# Editing a minibinder against ribonuclease Sa

A loop histidine, with a tyrosine beside it, marks the site where a 64-residue minibinder is modelled on its target, the bacterial guanyl-specific ribonuclease Sa.

Target sequence: MALTAASSVFLGANATARETAPSVTDQMATVSVAELPREAQRTLTLIAQGGPFPYAKDGITFGNYEKRLPKMPRGYYHEYTVPTPGARNRGARRIICGGNQRAVDPCYYTQDHYNSFERIRE

Starting binder: MTIEEKIAKLDKTFGGQIQRAFERVMARNPGKLAKFDAILDKAKEVVADDIDQDEKHAILKDLQ

All structures and binding changes here are computed, reflecting how a predictive model rates each interface rather than any measurement. Each mutant edits the current lead, the best binder so far.

## 1. Ile51Lys

Binder loop residue Ile51 rests against target His113, while its backbone hydrogen-bonds to target Arg90 and Arg94. What does lysine do here?

Prediction: The edit is expected to be harmful, and no reliable pose emerges. A positive charge probably sits poorly beside the arginines.

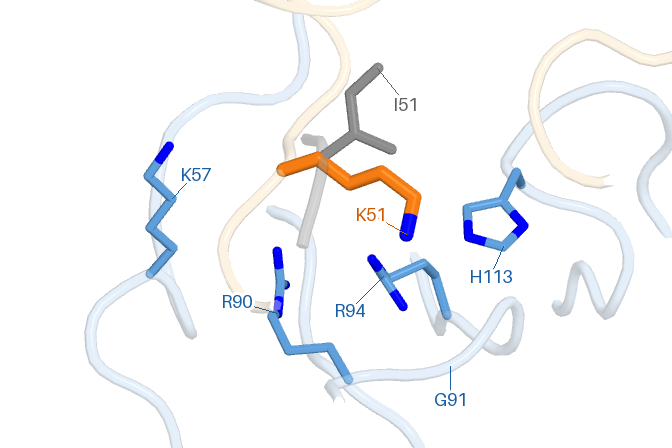
Ile51Lys near target Arg90, Arg94 and His113, with the old side chain gray, the new one orange and target residues blue. Only one of the repeated predictions is pictured each time, with dashes for its possible hydrogen bonds; the description keeps to bonds found in a majority of the models.

## 2. Gln53His/Asp54Asn

In helix 4, Gln53 touches target Phe62, Tyr65 and Tyr114 and bonds to the Gly63 and Asn64 backbones, while binder Asp54 bonds to Tyr65. What if both change?

Prediction: The pair is predicted to be helpful and becomes the current lead. His53 nestles among target Phe62, Gly63, Glu66 and Tyr114, bonds to the Tyr65 backbone and adds a bond from its own backbone to target Glu79. Asn54 bonds to the target's Thr61 backbone. A polar ring may suit this aromatic pocket, though either edit could be responsible.

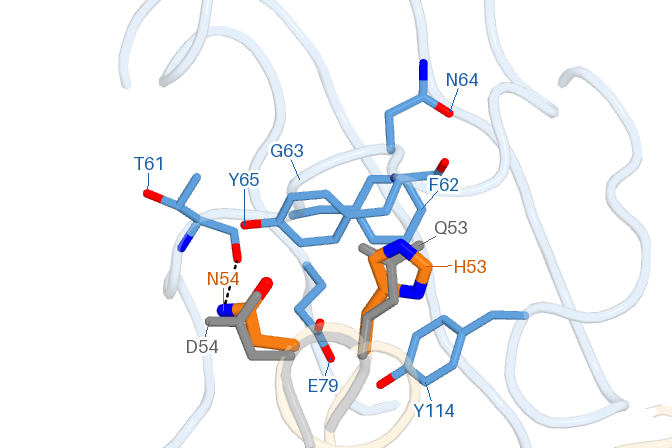
Gln53His/Asp54Asn with target Thr61, Phe62, Tyr65 and Tyr114.

## 3. Phe14Asn/His57Leu

Phe14 grazes target Asn115, and binder His57 leans on target Tyr65. How do their replacements fare?

Prediction: They come out as very harmful, leaving the binder's placement uncertain. Lost ring packing or a loosened binder core could explain it.

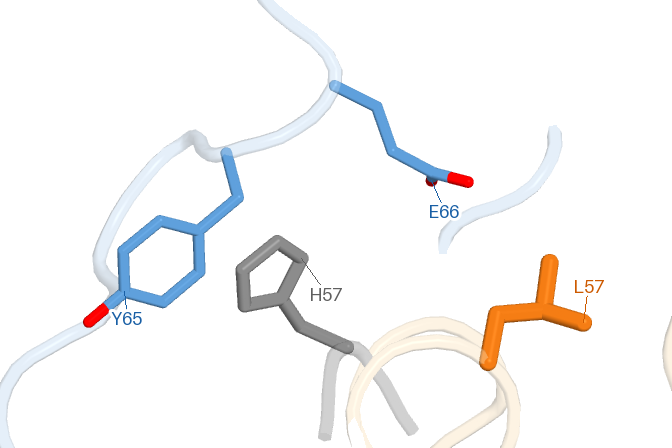
His57Leu, overlaid on the earlier pose, near target Tyr65 and Glu66.

## 4. Asp50Gly

Loop residue Asp50 lies against target Asn89 and Arg90, with backbone bonds to target Lys57 and Arg90. What happens without its side chain?

Prediction: Glycine is modelled as helpful and is carried forward. It keeps only the Arg90 bond, while binder Ala48 gains a backbone bond to Asn89. The smaller residue may let the loop settle closer.

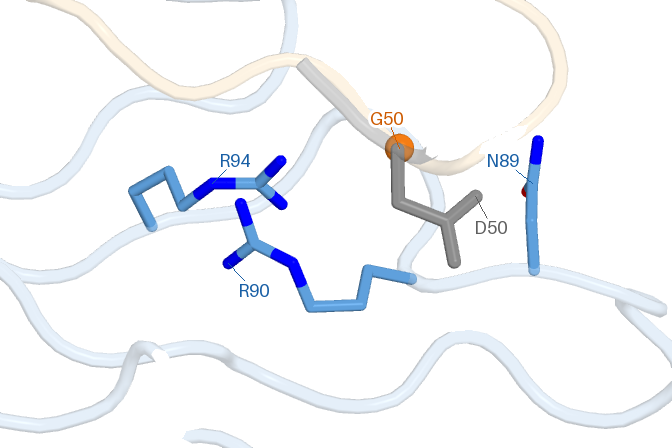
Asp50Gly with target Asn89, Arg90 and Arg94.

## 5. Lys56Phe

Lys56 forms a salt bridge with target Glu66 and hydrogen-bonds to target Asn115 and the His113 backbone. What does an aromatic ring do instead?

Prediction: The computed effect is very harmful. Phe56 meets target Tyr114 but cannot make lysine's polar links, which is the likely cost. Binder Gln17 also loses its bond to Glu66.

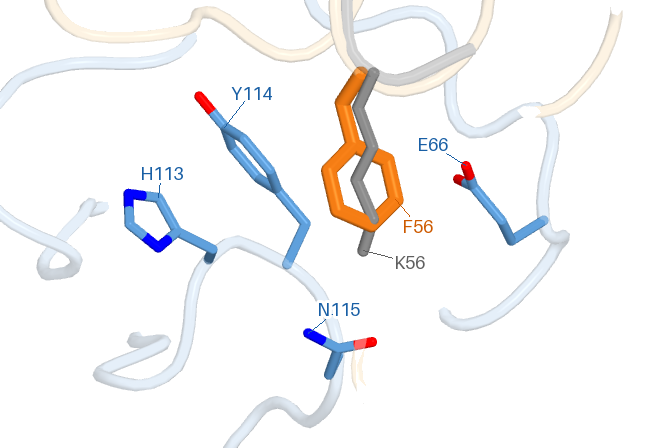
Lys56Phe with target Glu66, His113, Tyr114 and Asn115.

## 6. His53Phe/Leu60Asn

His53 occupies the aromatic pocket, and Leu60 brushes target Glu66. What follows from editing both?

Prediction: This mutant is predicted to be very harmful and has no dependable pose. Phenylalanine lacks histidine's hydrogen-bonding nitrogens, although asparagine might also weaken helix 4.

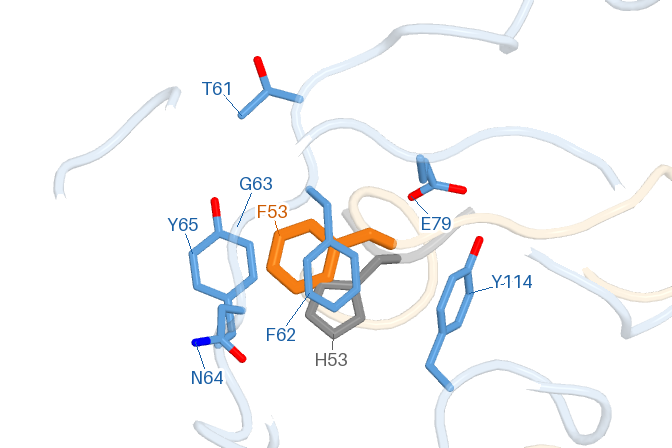
His53Phe, overlaid on the earlier pose, among target Phe62, Tyr65 and Tyr114.

## 7. His53Phe/Glu55Leu

What if the same pocket edit accompanies leucine in place of Glu55, which pairs with target Lys57?

Prediction: The combination is expected to be very harmful, again without a settled pose. Suspicion falls on the shared Phe53, but it is never tested alone.

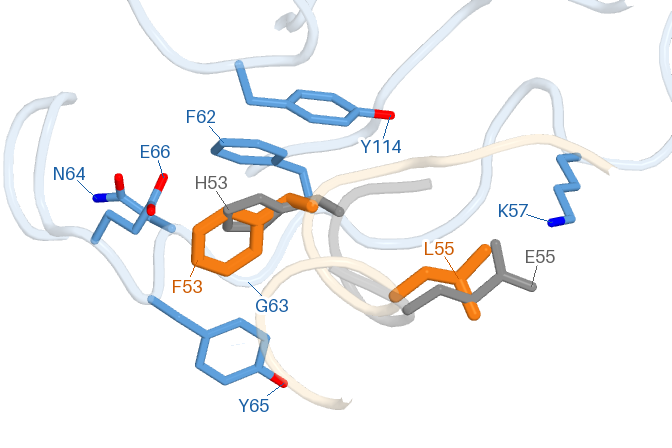
His53Phe/Glu55Leu, overlaid on the earlier pose, with target Lys57, Phe62 and Tyr114.

## 8. Asp49Thr/Glu55Trp

Asp49 skims target Asn89, and Glu55 bridges to target Lys57. How does the binder respond to neutral replacements?

Prediction: They are modelled as very harmful, and the complex becomes uncertain. Losing the salt bridge is a plausible cause.

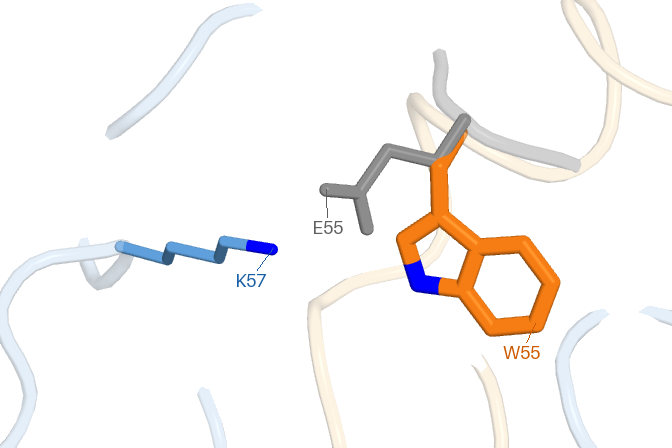
Glu55Trp, overlaid on the earlier pose, beside target Lys57.

## 9. Gln17Phe/Ala48Tyr/His53Glu

Gln17 bonds to target Glu66, the Ala48 backbone bonds to target Asn89, and His53 fills the pocket. What comes of changing all three?

Prediction: The set is predicted to be very harmful. Phe17 loses steady contact, Tyr48 keeps the backbone bond, and Glu53 stays in the pocket, close to target Glu79. Repulsion between these acids may contribute.

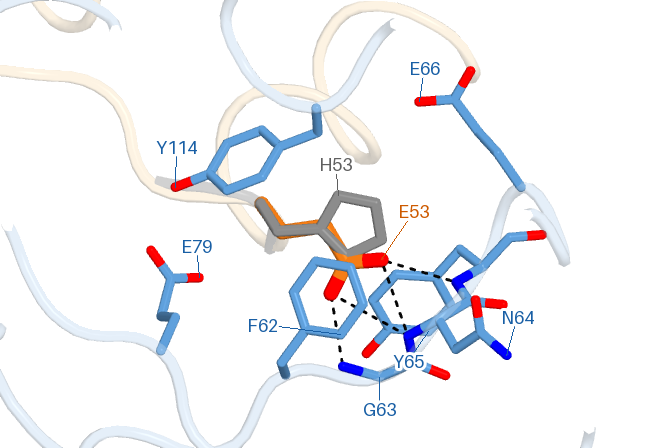
His53Glu with target Phe62, Tyr65, Glu79 and Tyr114.

## 10. Phe14Met/Glu55Ala/Leu60Ser

Phe14 and Leu60 scarcely reach the target, whereas Glu55 pairs with its Lys57. What do these replacements bring?

Prediction: Together they register as very harmful, with no convincing pose. The missing charge pair, poorer packing within the binder, or both may be to blame.

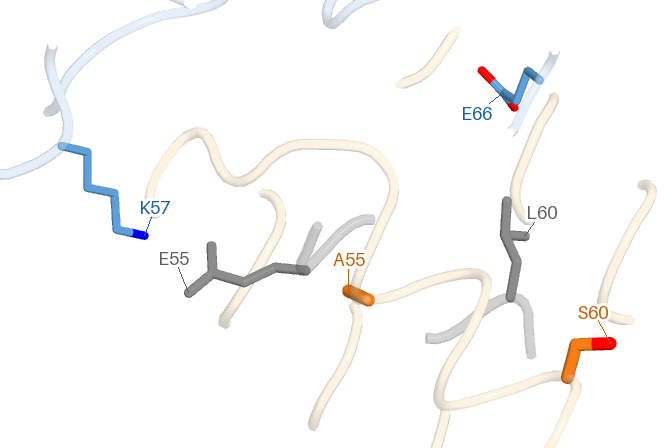
Glu55Ala/Leu60Ser, overlaid on the earlier pose, near target Lys57 and Glu66.

## 11. Gln17Ile

How much does the hydrogen bond from helix 2's Gln17 to target Glu66 matter?

Prediction: Isoleucine is expected to be harmless but no better, so the current lead stays. Ile17 makes no lasting contact, while binder Lys12 gains a backbone bond to target Asn115. The glutamine's bond appears dispensable.

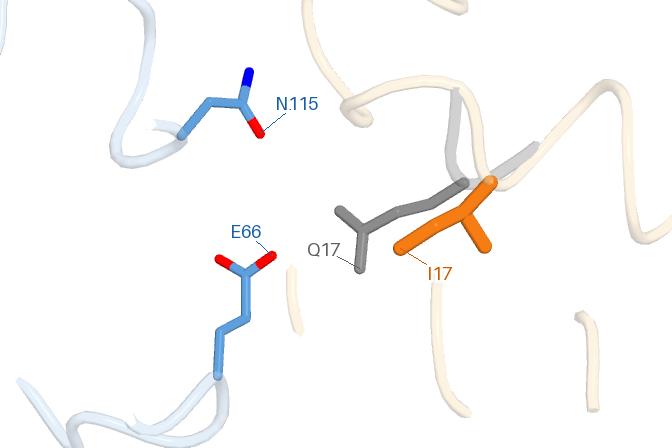
Gln17Ile with target Glu66 and Asn115.

## 12. Ala48Thr/His57Gln/Leu60Asn

Ala48, His57 and Leu60 meet target Asn89, Tyr65 and, faintly, Glu66, respectively. What happens when they change together?

Prediction: The computed result is very harmful, and the binder cannot be placed reliably. As in mutant 3, losing the ring against Tyr65 may matter.

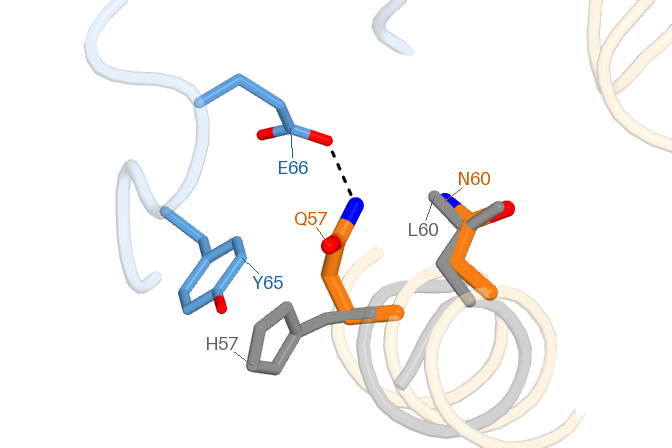
His57Gln/Leu60Asn with target Tyr65 and Glu66.

## 13. Lys44Phe/Asp49Asn/Asp62Ala

Lys44 and Asp62 have no steady partner, and Asp49 only grazes target Asn89. What does editing them do?

Prediction: This mutant is predicted to be helpful and becomes the current lead. None of the new residues holds a target contact, but the backbones of binder Lys12 and Val47 gain bonds to target Asn115 and Asn89, respectively. The contacts do not reveal which edit helps, or how.

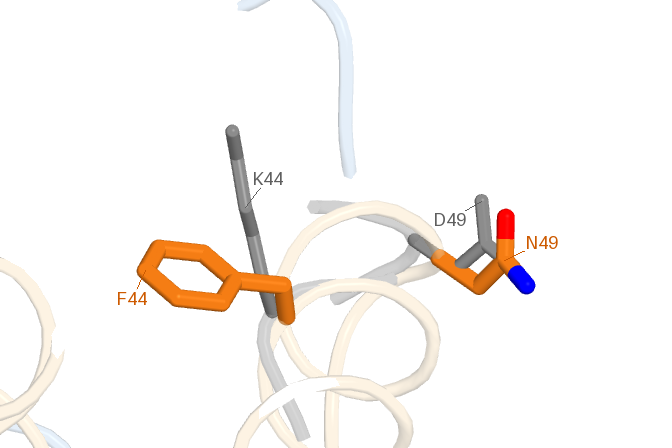
Asp49Asn and Lys44Phe, with no target residue near enough to draw.

## 14. Gly50Tyr

Gly50 bonds through its backbone to target Arg90. How does tyrosine compare?

Prediction: It is modelled as very harmful. Tyr50 presses against target Gly91, Ala92 and His113 and bonds to target Arg94, but binder Lys12, Val47 and Ile51 lose backbone bonds. Its bulk probably displaces the loop, consistent with glycine outdoing aspartate.

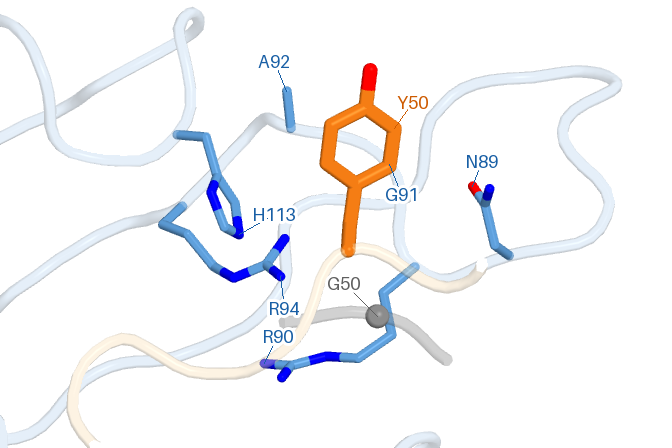
Gly50Tyr with target Arg90, Gly91, Ala92 and His113.

## 15. Phe14Tyr/Ile51Val

Phe14 brushes target Asn115, and Ile51 contacts target Arg90, Arg94 and His113. What do close chemical relatives do here?

Prediction: The pair is expected to be very harmful. Tyr14 still brushes Asn115, Val51 loses the Arg90 bond, and binder His53 loses its bond to target Glu79. A shorter loop side chain or an added hydroxyl may shift the fit.

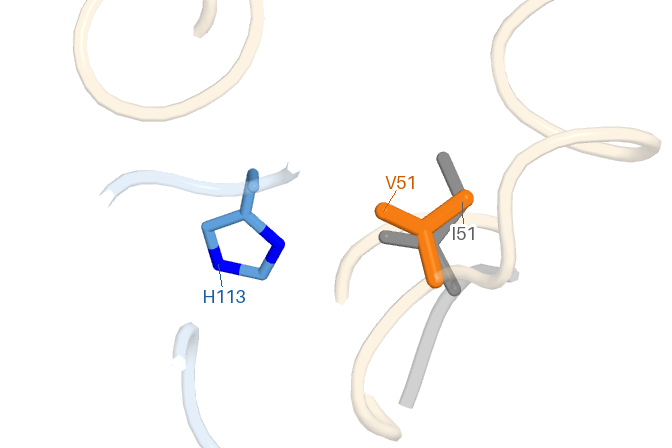
Ile51Val beside target His113.

## 16. Val47Gln/Lys56Met/His57Met

Val47 bonds to target Asn89, Lys56 to target Glu66, His113 and Asn115, and binder His57 rests on target Tyr65. What if all are replaced?

Prediction: The change is computed to be very harmful, with no trustworthy pose. Methionine cannot supply lysine's polar links, echoing mutant 5, though the other edits may contribute.

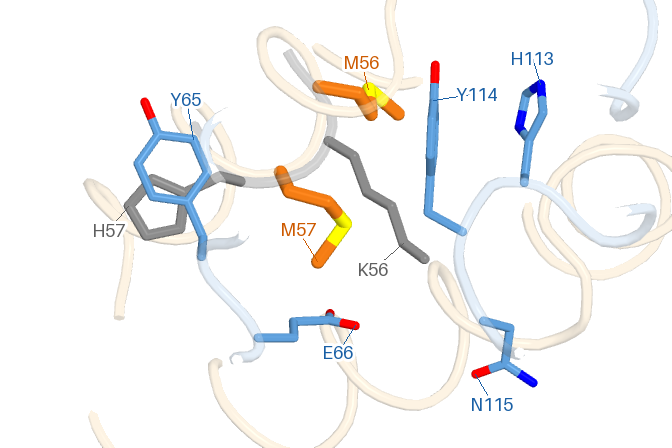
Lys56Met/His57Met with target Tyr65, Glu66, His113 and Asn115.

## 17. Asp52Thr

Loop residue Asp52 forms a salt bridge with target Lys57, touches target Ile60 and lies near the target's like-charged Glu79. Where does threonine leave that balance?

Prediction: The edit is predicted to be very harmful, and no clear pose remains. The attraction to Lys57 probably outweighs any repulsion from Glu79.

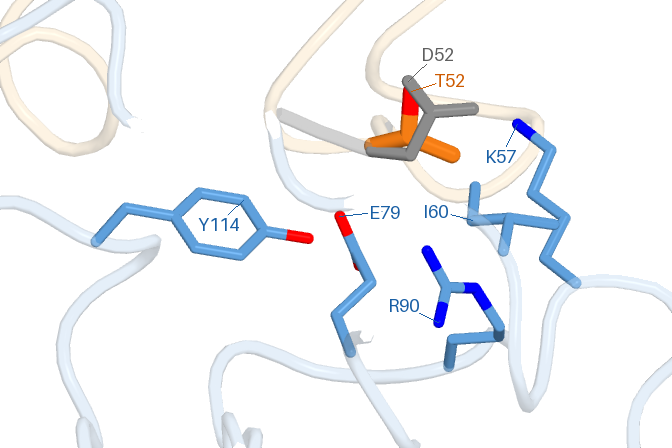
Asp52Thr, overlaid on the earlier pose, with target Lys57, Ile60 and Glu79.

## What the target asks of a binder

The best design is mutant 13, which carries Lys44Phe/Asp49Asn/Asp50Gly/Gln53His/Asp54Asn/Asp62Ala. Its interface is confidently modelled and predicted to be far better than the starting one.

Final binder: MTIEEKIAKLDKTFGGQIQRAFERVMARNPGKLAKFDAILDKAFEVVANGIDHNEKHAILKALQ

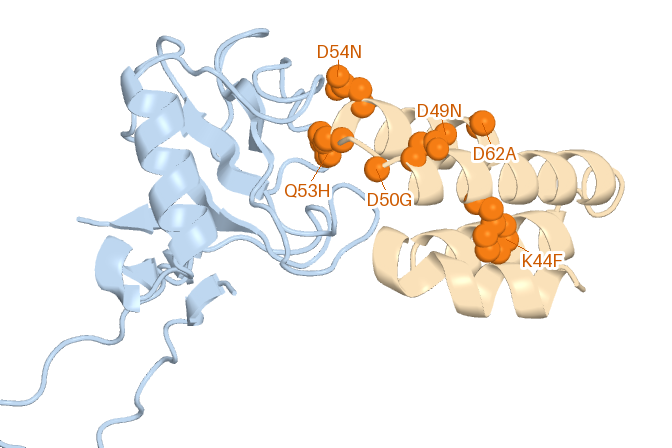
The final complex, with the target pale blue, the binder pale orange and side chains that differ from the start as orange spheres.

The predictions favor an interface carried by the binder's loop at positions 50 to 52 and the start of helix 4. Single edits support glycine at 50 beside target Arg90, isoleucine at 51 against target His113, aspartate at 52 facing target Lys57, and lysine at 56 reaching target Glu66, His113 and Asn115.

Combined edits suggest, less firmly, a hydrogen-bonding histidine at 53 in the aromatic pocket, asparagine at 54, an acid at 55 and a histidine ring at 57 against target Tyr65. Position 17 tolerates isoleucine.

The predictions disfavor bulk at 50, positive charge at 51, losing the charge at 52 or 56, and probably phenylalanine or glutamate at 53. Binder Phe14 and Leu60 also deserve caution: they hardly contact the target, yet every mutant that changes them, always alongside other edits, is predicted to be much worse.